The target is the proteinase inhibitor I42 chagasin domain-containing protein from Mycobacteriaceae.

Target sequence: MNRRMLIAVIATALVLPGCSHTGPPPRQTVTVAVSYDDLLTHKTVTRQASLRVGDALTVSLGANPSTGYQWDSQAQISNGAVLTQTGHRTVAPDDGRPGASGSQEWTFEAMAPGTAAITTSYGQPWPGGQKQAWTFTAQVTVG

Starting binder: GEELKKFVKEKVEEIMEKLKDKENYRWAFFFNPEKLVFYFFLQYEEKEYQLYVVAESEEEFRKKFKEVMEKLEEIIEEILQ

In silico complex, binder last:
């Protein structure tokens, strides 16, 4: 009489591998860009962007410092609890020619759900220079 | 006039020639001889420099421009060290 004993399989807690997929979604970088030529034509520009918390936003605006103009490097943000500026830099034109237009880049991080407006203005930075010749606004929603 | 524009251009270019063998820099200037406004921009690596002259007469412009060009030379010397 062969009796087979049923071995009770104790469910061992399976430790998940190091590549778990339960973490937050991957961070994304959203880019909003307005060319120098478009800004010559459309001197007041508004854009919209949708982010999730933890996403980055890059704003790239055409600029030509040989004209005596630049964008304000510190953007105004209507709600700093929602969105914060993390950087700014000036970018050379691709062809490298003197006097050619390049761009300025700002980077931002989405900190919390909500809405925020980013504003910056293009002007001559010396006393008595023209201010706010061009304006840019990004209306940002963080989900 | 044209003489002042040439003077400004030549002086700025003379000073900036000292950086010709450097990398990761960009510069530009703006000059309006009618308004006597000069503006200069330099980016070297991650540092940005801006200089300007605003004047009400050519005599005042030339004096302030000389002072600003001396400041630019100091900036260039610091970069070259």
């Amino acid at each position: 009489m062969n009796r087979r004993m049923l071995i009770a399989v104790i469910a061992t807690a399976l430790v998940l591998p190091g590549c778990s997929h339960t973490g937050p979604p991957p961070r994304q970088t959203v880019t909003v860009a307005v060319s120098y030529d478009d800004l010559l034509t459309h001197k007041t520009v508004t854009r919209q962007a949708s982010l999730r918390v933890g996403d980055a936003l890059t704003v790239s605006l055409g600029a030509n410092p040989s004209t005596g103009y630049q964008w304000d490097s510190q953007a105004q943000i209507s709600n700093g609890a929602v969105l914060t500026q993390t950087g700014h830099r000036t970018v050379a034109p691709d062809d490298g020619r003197p006097g050619a237009s390049g761009s300025q880049e700002w980077t931002f991080e989405a900190m919390a759900p909500g809405t925020a407006a980013i504003t910056t203005s293009y002007g001559q930075p010396w006393p008595g220079g023209q201010k706010q010749a061009w304006t840019f606004t990004a209306q940002v929603t963080v989900g | 006039g044209e003489e002042l524009k040439k003077f400004v251009k030549e002086k700025v270019e003379e000073i900036m020639e000292k950086l010709k063998d450097k990398e990761n820099y960009r510069w530009a200037f703006f000059f309006n001889p009618e308004k006597l406004v000069f503006y200069f921009f330099l980016q070297y690596e991650e540092k940005e420099y801006q200089l300007y002259v605003v004047a009400e007469s050519e005599e005042e412009f030339r004096k302030k421009f000389k002072e600003v060009m001396e400041k630019l030379e100091e900036i260039i010397e610091e970069i070259l060290q």

All structures and binding effects described here are computed predictions, not measurements.

## Variant 1: F29Y/F30M/Y52A

In the starting binder, Phe29 grazes target Ser66, Phe30 rests against target Thr67, Gly68 and Trp126, and Tyr52 meets target Trp126 and Pro127. With F29Y/F30M/Y52A, predicted target engagement falls sharply. No reliable complex emerges, possibly because two aromatic neighbours of target Trp126 disappear together. The starting design remains the current lead.

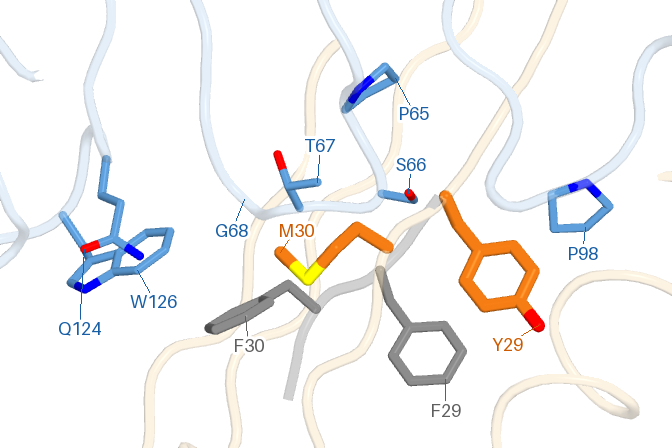
F30M and F29Y near target Ser66, Thr67 and Trp126, with old side chains gray, new ones orange and target residues blue. Each close-up shows one of several predicted models, with close polar atoms joined by dashes; the text counts only contacts that most of the models share.

## Variant 2: F30A/Y39E

Binder Phe30 and Tyr39 both touch target Trp126, and the tyrosine also contacts target Pro125 and hydrogen-bonds to Gln70. Following F30A/Y39E, the binder is expected to bind far less tightly. Its placement is uncertain; a methyl group and a carboxylate probably make poor cover for this largely nonpolar patch.

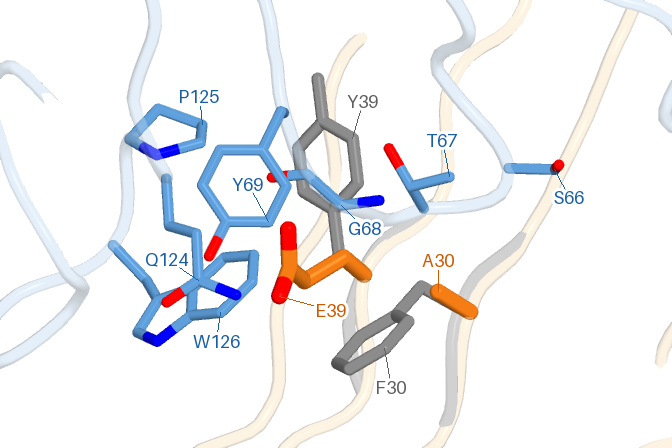
Y39E and F30A, overlaid on the earlier pose, near target Gly68, Pro125 and Trp126.

## Variant 3: R26E/Q50N

Binder Arg26, on the first strand, lies against target Thr90 and Ala92, while Gln50, on the third, hydrogen-bonds to target Gln70. The takeaway for R26E/Q50N is that predicted binding improves, and both swaps enter the current lead. Glu26 keeps only target Ala92, Asn50 scarcely reaches target Gln70, and binder Ala28 loses target Ser66. These sparser contacts do not explain the gain.

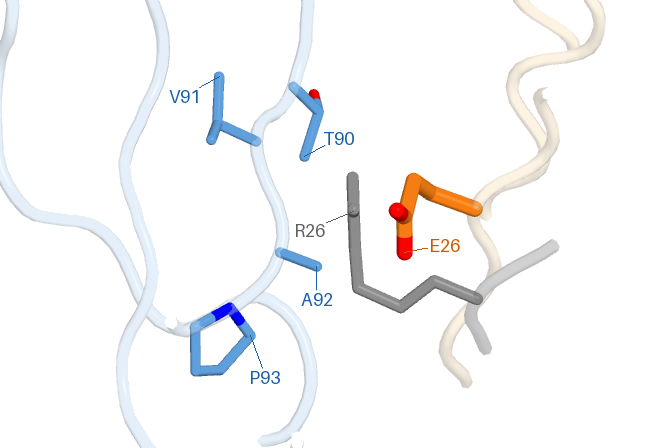
R26E beside target Thr90, Val91, Ala92 and Pro93.

## Variant 4: Y39P/Q43T

On the binder's second strand, Tyr39 engages target Gln70, Pro125 and Trp126, while Gln43 touches target Arg89 and hydrogen-bonds to the Thr90 backbone. Modelling suggests that, upon Y39P/Q43T, the binder loses much of its affinity. No dependable binding mode remains. Proline lacks a backbone amide hydrogen and may disrupt the strand.

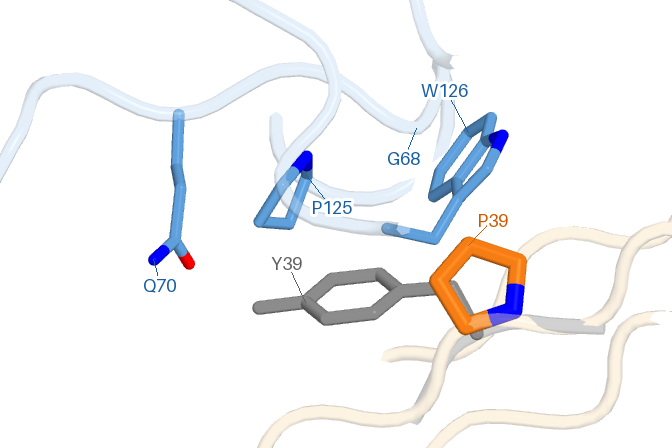
Y39P, overlaid on the earlier pose, near target Gln70, Pro125 and Trp126.

## Variant 5: F30P/V37I

Binder Phe30 covers target Thr67 and Gly68 and, like binder Val37, touches target Trp126. Taken as a pair, F30P/V37I appears to disfavor predicted binding strongly. The new contacts cannot be trusted, but proline removes a ring and probably distorts the first strand, obscuring any effect of the milder isoleucine swap.

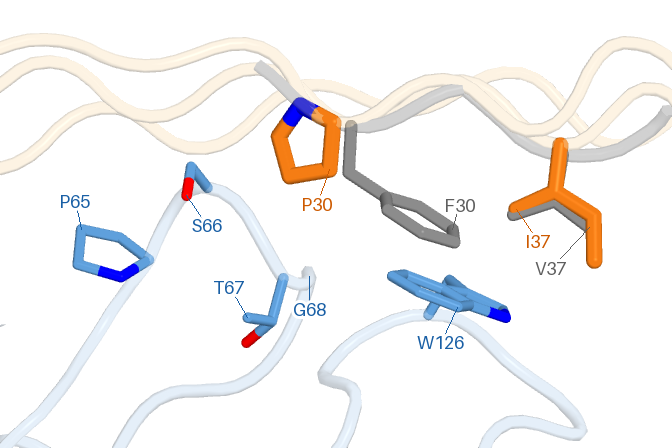
F30P and V37I near target Thr67, Gly68 and Trp126.

## Variant 6: A28L/V37S

Binder Ala28 sits against target Pro65, and Val37 against target Trp126. With A28L/V37S, the binder ends up binding far worse in the model and finds no convincing position. Leucine may crowd the target's short helix, while serine may be too polar beside the tryptophan.

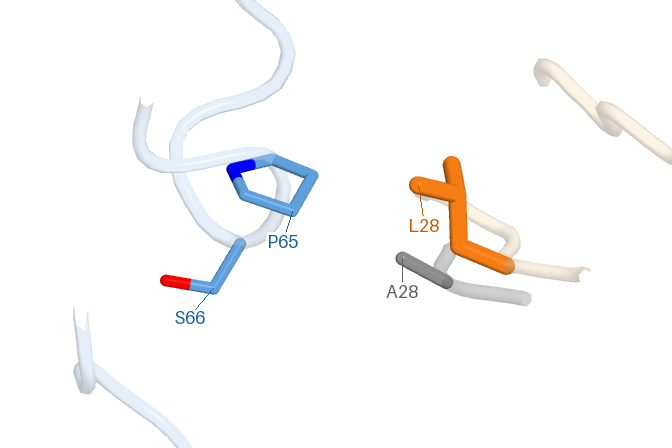
A28L beside target Pro65 and Ser66.

## Variant 7: Q43S/Y52I

Binder Gln43 reaches target Arg89 and the Thr90 backbone, and Tyr52 lies on target Trp126 and Pro127. Under Q43S/Y52I, computed engagement is greatly reduced relative to the current lead. The complex is poorly defined. Serine may be too short for the backbone hydrogen bond, and isoleucine lacks tyrosine's flat face.

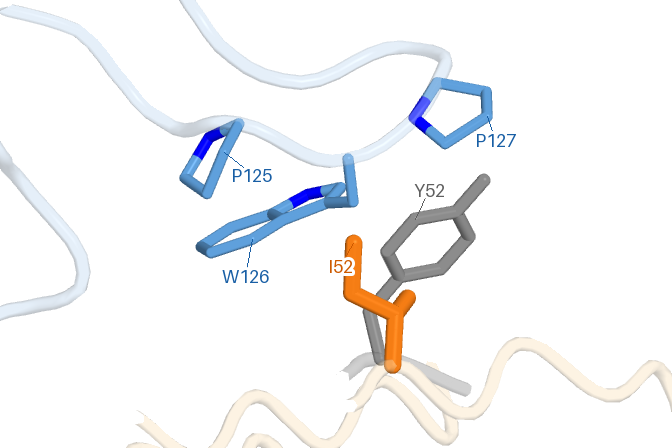
Y52I beside target Pro125, Trp126 and Pro127.

## Variant 8: F30Y/F41T

Binder Phe30 contacts target Thr67, Gly68 and Trp126, while Phe41 leans on target Thr90. Following F30Y/F41T, the binder is predicted to bind more tightly, and it becomes the current lead.

Tyr30 keeps the ring's contacts and adds target Ser66, whereas Thr41 only brushes target Pro65 and Gln70. Binder Glu26 now touches target Thr90, and binder Gln43 gains hydrogen bonds to target Thr90 and the His88 backbone. A smaller residue at 41 may let these neighbours settle closer, though neither swap is tested alone.

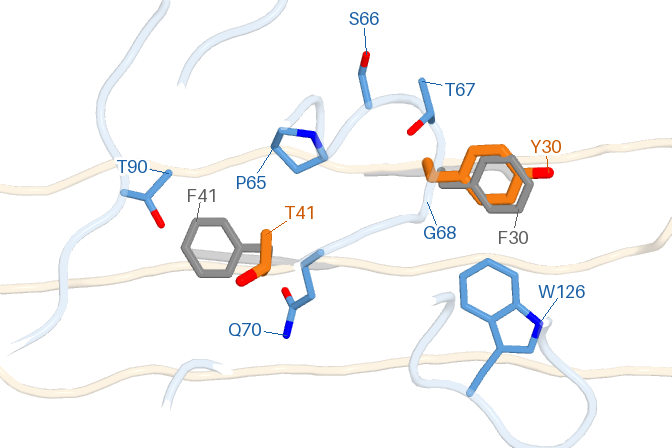
F30Y and F41T near target Pro65, Ser66, Thr90 and Trp126.

## Variant 9: Y30E/V37F

Binder Tyr30 spans target Ser66 to Gly68 and Trp126, and binder Val37 touches the same tryptophan. The prediction for Y30E/V37F is that binding deteriorates severely. No credible arrangement appears. Burying a carboxylate in place of the ring is probably costly, and Phe37 may be too bulky.

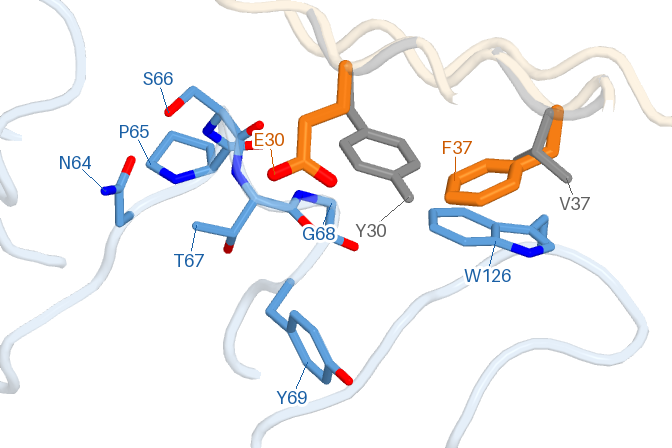
Y30E and V37F, overlaid on the earlier pose, near target Thr67, Gly68 and Trp126.

## Variant 10: Y39H/T41F

Binder Tyr39 engages target Gln70, Pro125 and Trp126, while Thr41 skims target Pro65 and Gln70. Modelling suggests a large loss of affinity upon Y39H/T41F, with no trustworthy contacts. Phe41 is tolerated in earlier leads, so suspicion falls on histidine's polar ring, although Phe41 might also fit badly alongside binder Tyr30.

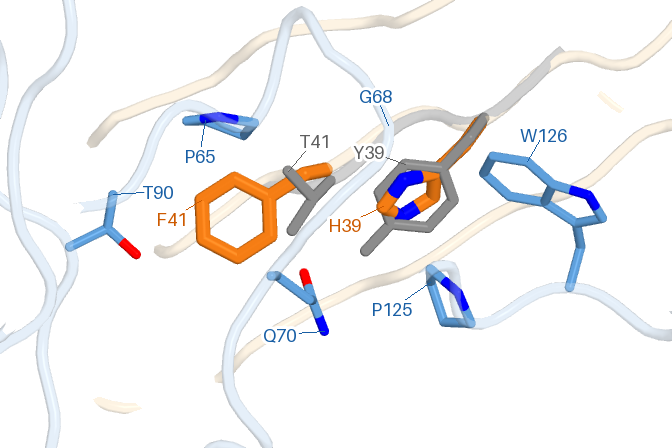
Y39H and T41F, overlaid on the earlier pose, near target Gln70, Thr90 and Trp126.

## Variant 11: K35P/Y39H/T41F

The same two swaps near target Gln70 recur with a third at Lys35, a binder loop residue with no lasting target contact. Taken together, K35P/Y39H/T41F appears strongly unfavorable to modelled binding. The binder's position is again unresolved, so the loop proline offers no evident rescue.

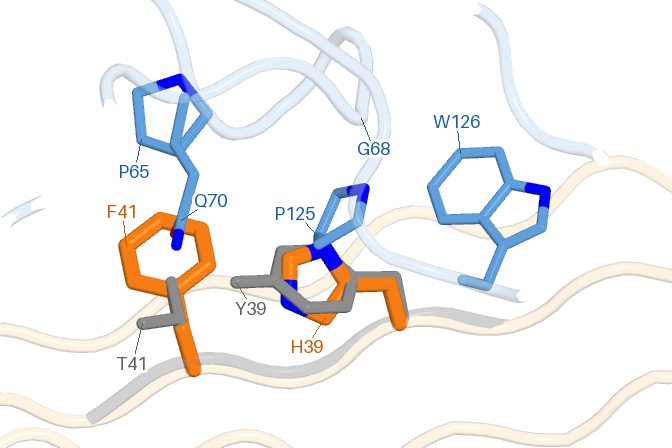
Y39H and T41F, overlaid on the earlier pose, near target Pro65, Gln70 and Pro125.

## Variant 12: Y30Q/N50T

Binder Tyr30 bridges target Ser66 to Gly68 and Trp126, while Asn50 hardly reaches target Gln70. With Y30Q/N50T, predicted binding ends up much worse, and the interface is indeterminate. Exchanging a broad ring for a flexible amide seems the likelier cause, since Asn50 has little contact to lose.

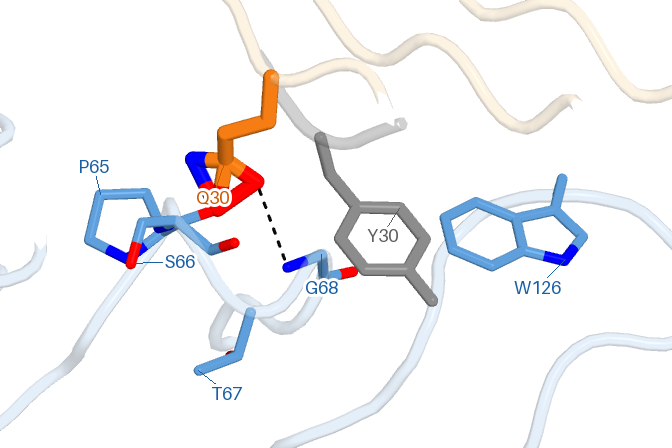
Y30Q near target Ser66, Thr67, Gly68 and Trp126.

## Variant 13: Y30F/T41L/N50L

Binder Tyr30 covers target Ser66 to Gly68 and Trp126; Thr41 and Asn50 both graze target Gln70, the former also Pro65. With Y30F/T41L/N50L, predicted engagement is reduced relative to the current lead.

Phe30 preserves the ring's contacts, Leu41 meets target Pro65 and Thr90, Leu50 meets target Pro125, and binder Tyr39 adds target Gly68. However, binder Glu26 loses target Thr90, and binder Gln43 and Glu48 lose hydrogen bonds to the target's His88 backbone and Ser73, respectively. The added nonpolar contact apparently fails to repay these losses.

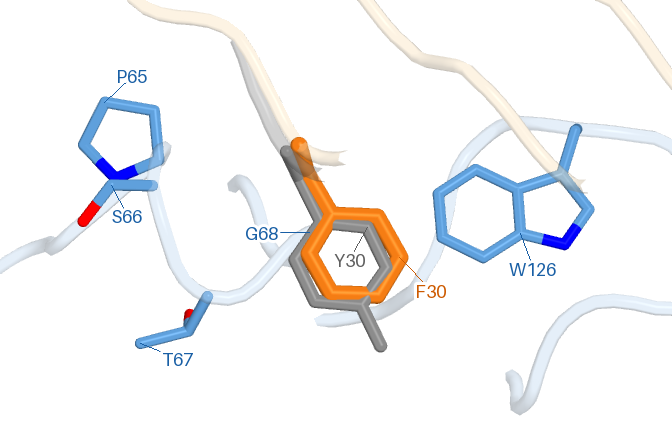
Y30F near target Ser66, Thr67, Gly68 and Trp126.

## Variant 14: A28V/Y30L

Binder Ala28 touches target Pro65, next to where Tyr30 covers target Ser66 to Gly68 and Trp126. Following A28V/Y30L, the binder is expected to hold far less tightly. It cannot be placed reliably. Leucine may be a poor substitute for a flat ring, and valine may overfill alanine's space.

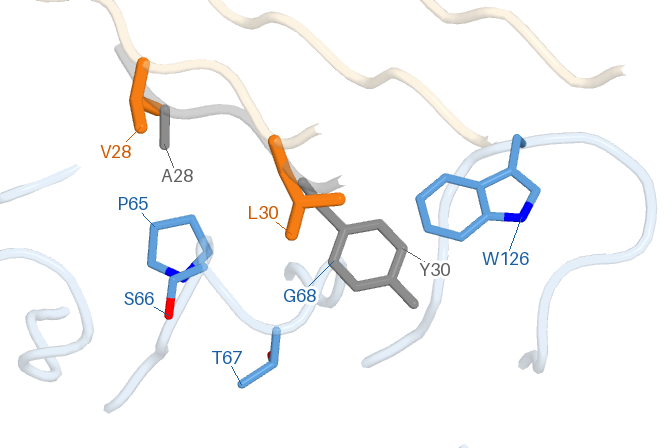
Y30L and A28V near target Pro65, Ser66 and Trp126.

## Variant 15: E26H/V37A/Y39T

Binder Glu26 rests on target Thr90 and Ala92, Val37 on target Trp126, and Tyr39 engages target Gln70, Pro125 and Trp126. The takeaway for E26H/V37A/Y39T is that predicted binding holds about steady, and the current lead is kept.

His26 lies along target Thr90 to Ala92, hydrogen-bonding to the backbone at both ends and to the Thr90 side chain. Ala37 and Thr39 retain the nonpolar contacts, but the bond from position 39 to target Gln70 goes, as do those from binder Gln43 and Glu48 to target His88 and Ser73. Gains at 26 may offset these losses.

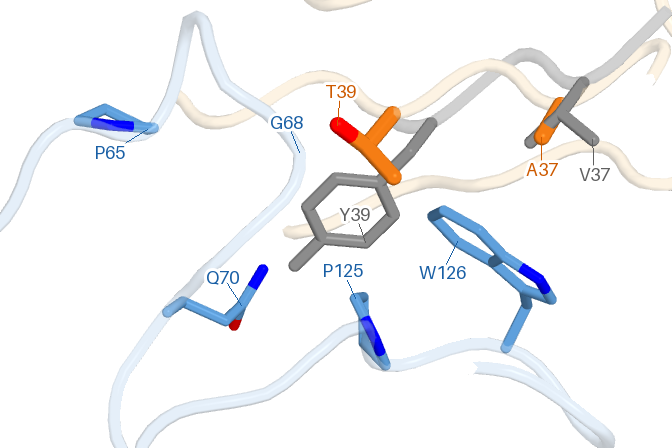
Y39T and V37A near target Gln70, Pro125 and Trp126.

## Variant 16: E26N/Y30R

Binder Glu26 contacts target Thr90 and Ala92, and Tyr30 sits between the target's short helix and Trp126. Modelling suggests that affinity drops steeply upon E26N/Y30R. No clear bound geometry results, plausibly because arginine brings a charge into a site suited to a neutral ring.

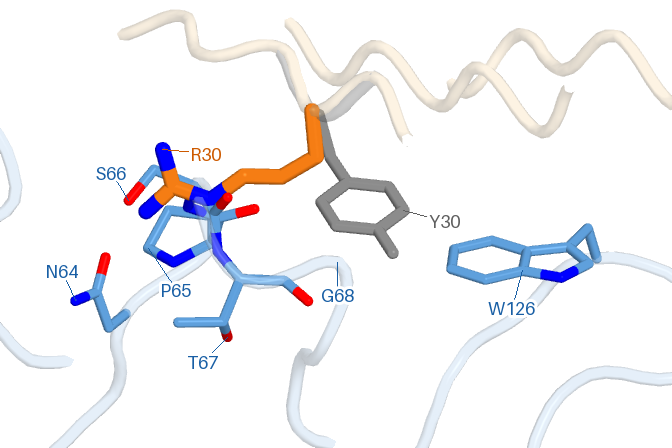
Y30R, overlaid on the earlier pose, near target Ser66, Thr67 and Trp126.

## Variant 17: E26Y/Y30F/N50Q

Binder Glu26 touches target Thr90 and Ala92, Tyr30 covers target Ser66 to Gly68 and Trp126, and Asn50 just reaches target Gln70. Taken together, E26Y/Y30F/N50Q appears to favor binding in the model, and all three swaps join the current lead.

Tyr26 adds target Pro65 and Pro93, Phe30 keeps the same partners, and Gln50 restores a hydrogen bond to target Gln70. Binder Thr41 and Glu48 settle against target Pro65 and His88, respectively, although Gln43 gives up the bonds gained in variant 8 and Glu48 its bond to target Ser73. Aromatic packing against prolines and glutamine's longer reach may both contribute.

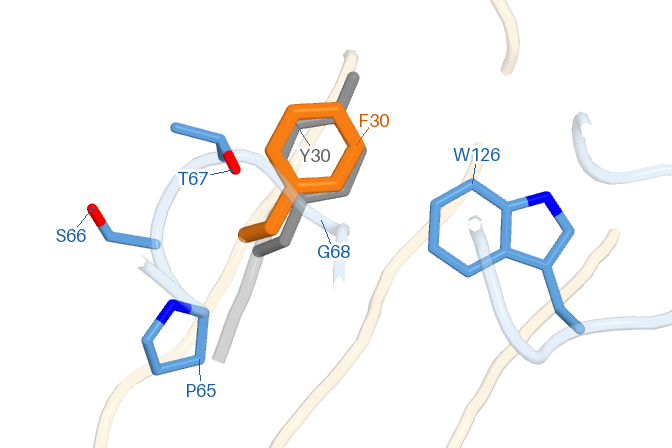
Y30F near target Ser66, Thr67, Gly68 and Trp126.

## Variant 18: Y26I/Q50N

Binder Tyr26 spans target Pro65, Thr90, Ala92 and Pro93, while Gln50 hydrogen-bonds to target Gln70. With Y26I/Q50N, the binder ends up with far worse predicted binding. Ile26 misses both prolines, Asn50 loses the hydrogen bond, and binder Thr41 and Glu48 lose their packing against target Pro65 and His88. Because Q50N also occurs in the improved variant 3, the missing ring is the likelier cause, though the background differs.

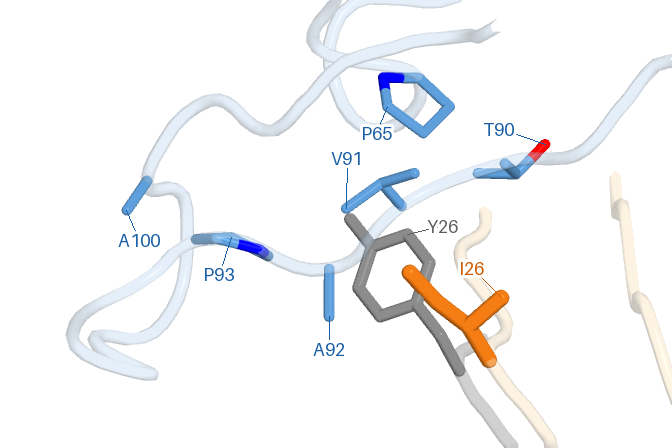
Y26I near target Pro65, Thr90, Ala92 and Pro93.

## The resulting design

Variant 17 is the best design overall, with far better predicted binding than the start and a confidently modelled interface. Its net changes are R26Y/F41T, since positions 30 and 50 return to their original residues.

Final binder: GEELKKFVKEKVEEIMEKLKDKENYYWAFFFNPEKLVFYFTLQYEEKEYQLYVVAESEEEFRKKFKEVMEKLEEIIEEILQ

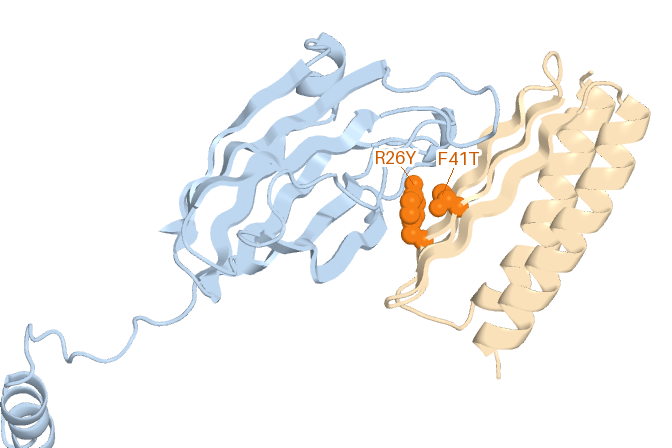
The final complex, with the target pale blue, the binder pale orange and side chains that differ from the start as orange spheres.

The predictions favor a binder whose three strands gather nonpolar surface around target Trp126, using Phe30, Val37, Tyr39, Tyr52 and Val54. Binder position 30 appears to need phenylalanine or tyrosine: every alternative tried fares far worse, though always alongside other swaps. Positions 37 and 39 accept alanine and threonine, at least with His26.

Elsewhere on the binder, the favored combination is tyrosine at 26 to reach target Pro65 and Pro93, alanine at 28, and a compact threonine at 41. Long polar side chains at 43, 48 and 50 supply hydrogen bonds to the target's Thr90 backbone, His88 and Gln70, respectively. With the caution that swaps are only tested in groups, the predictions argue against proline in the strands, charge at 30 or 39, histidine at 39, extra bulk at 28 or 37, and loss of the ring at 52.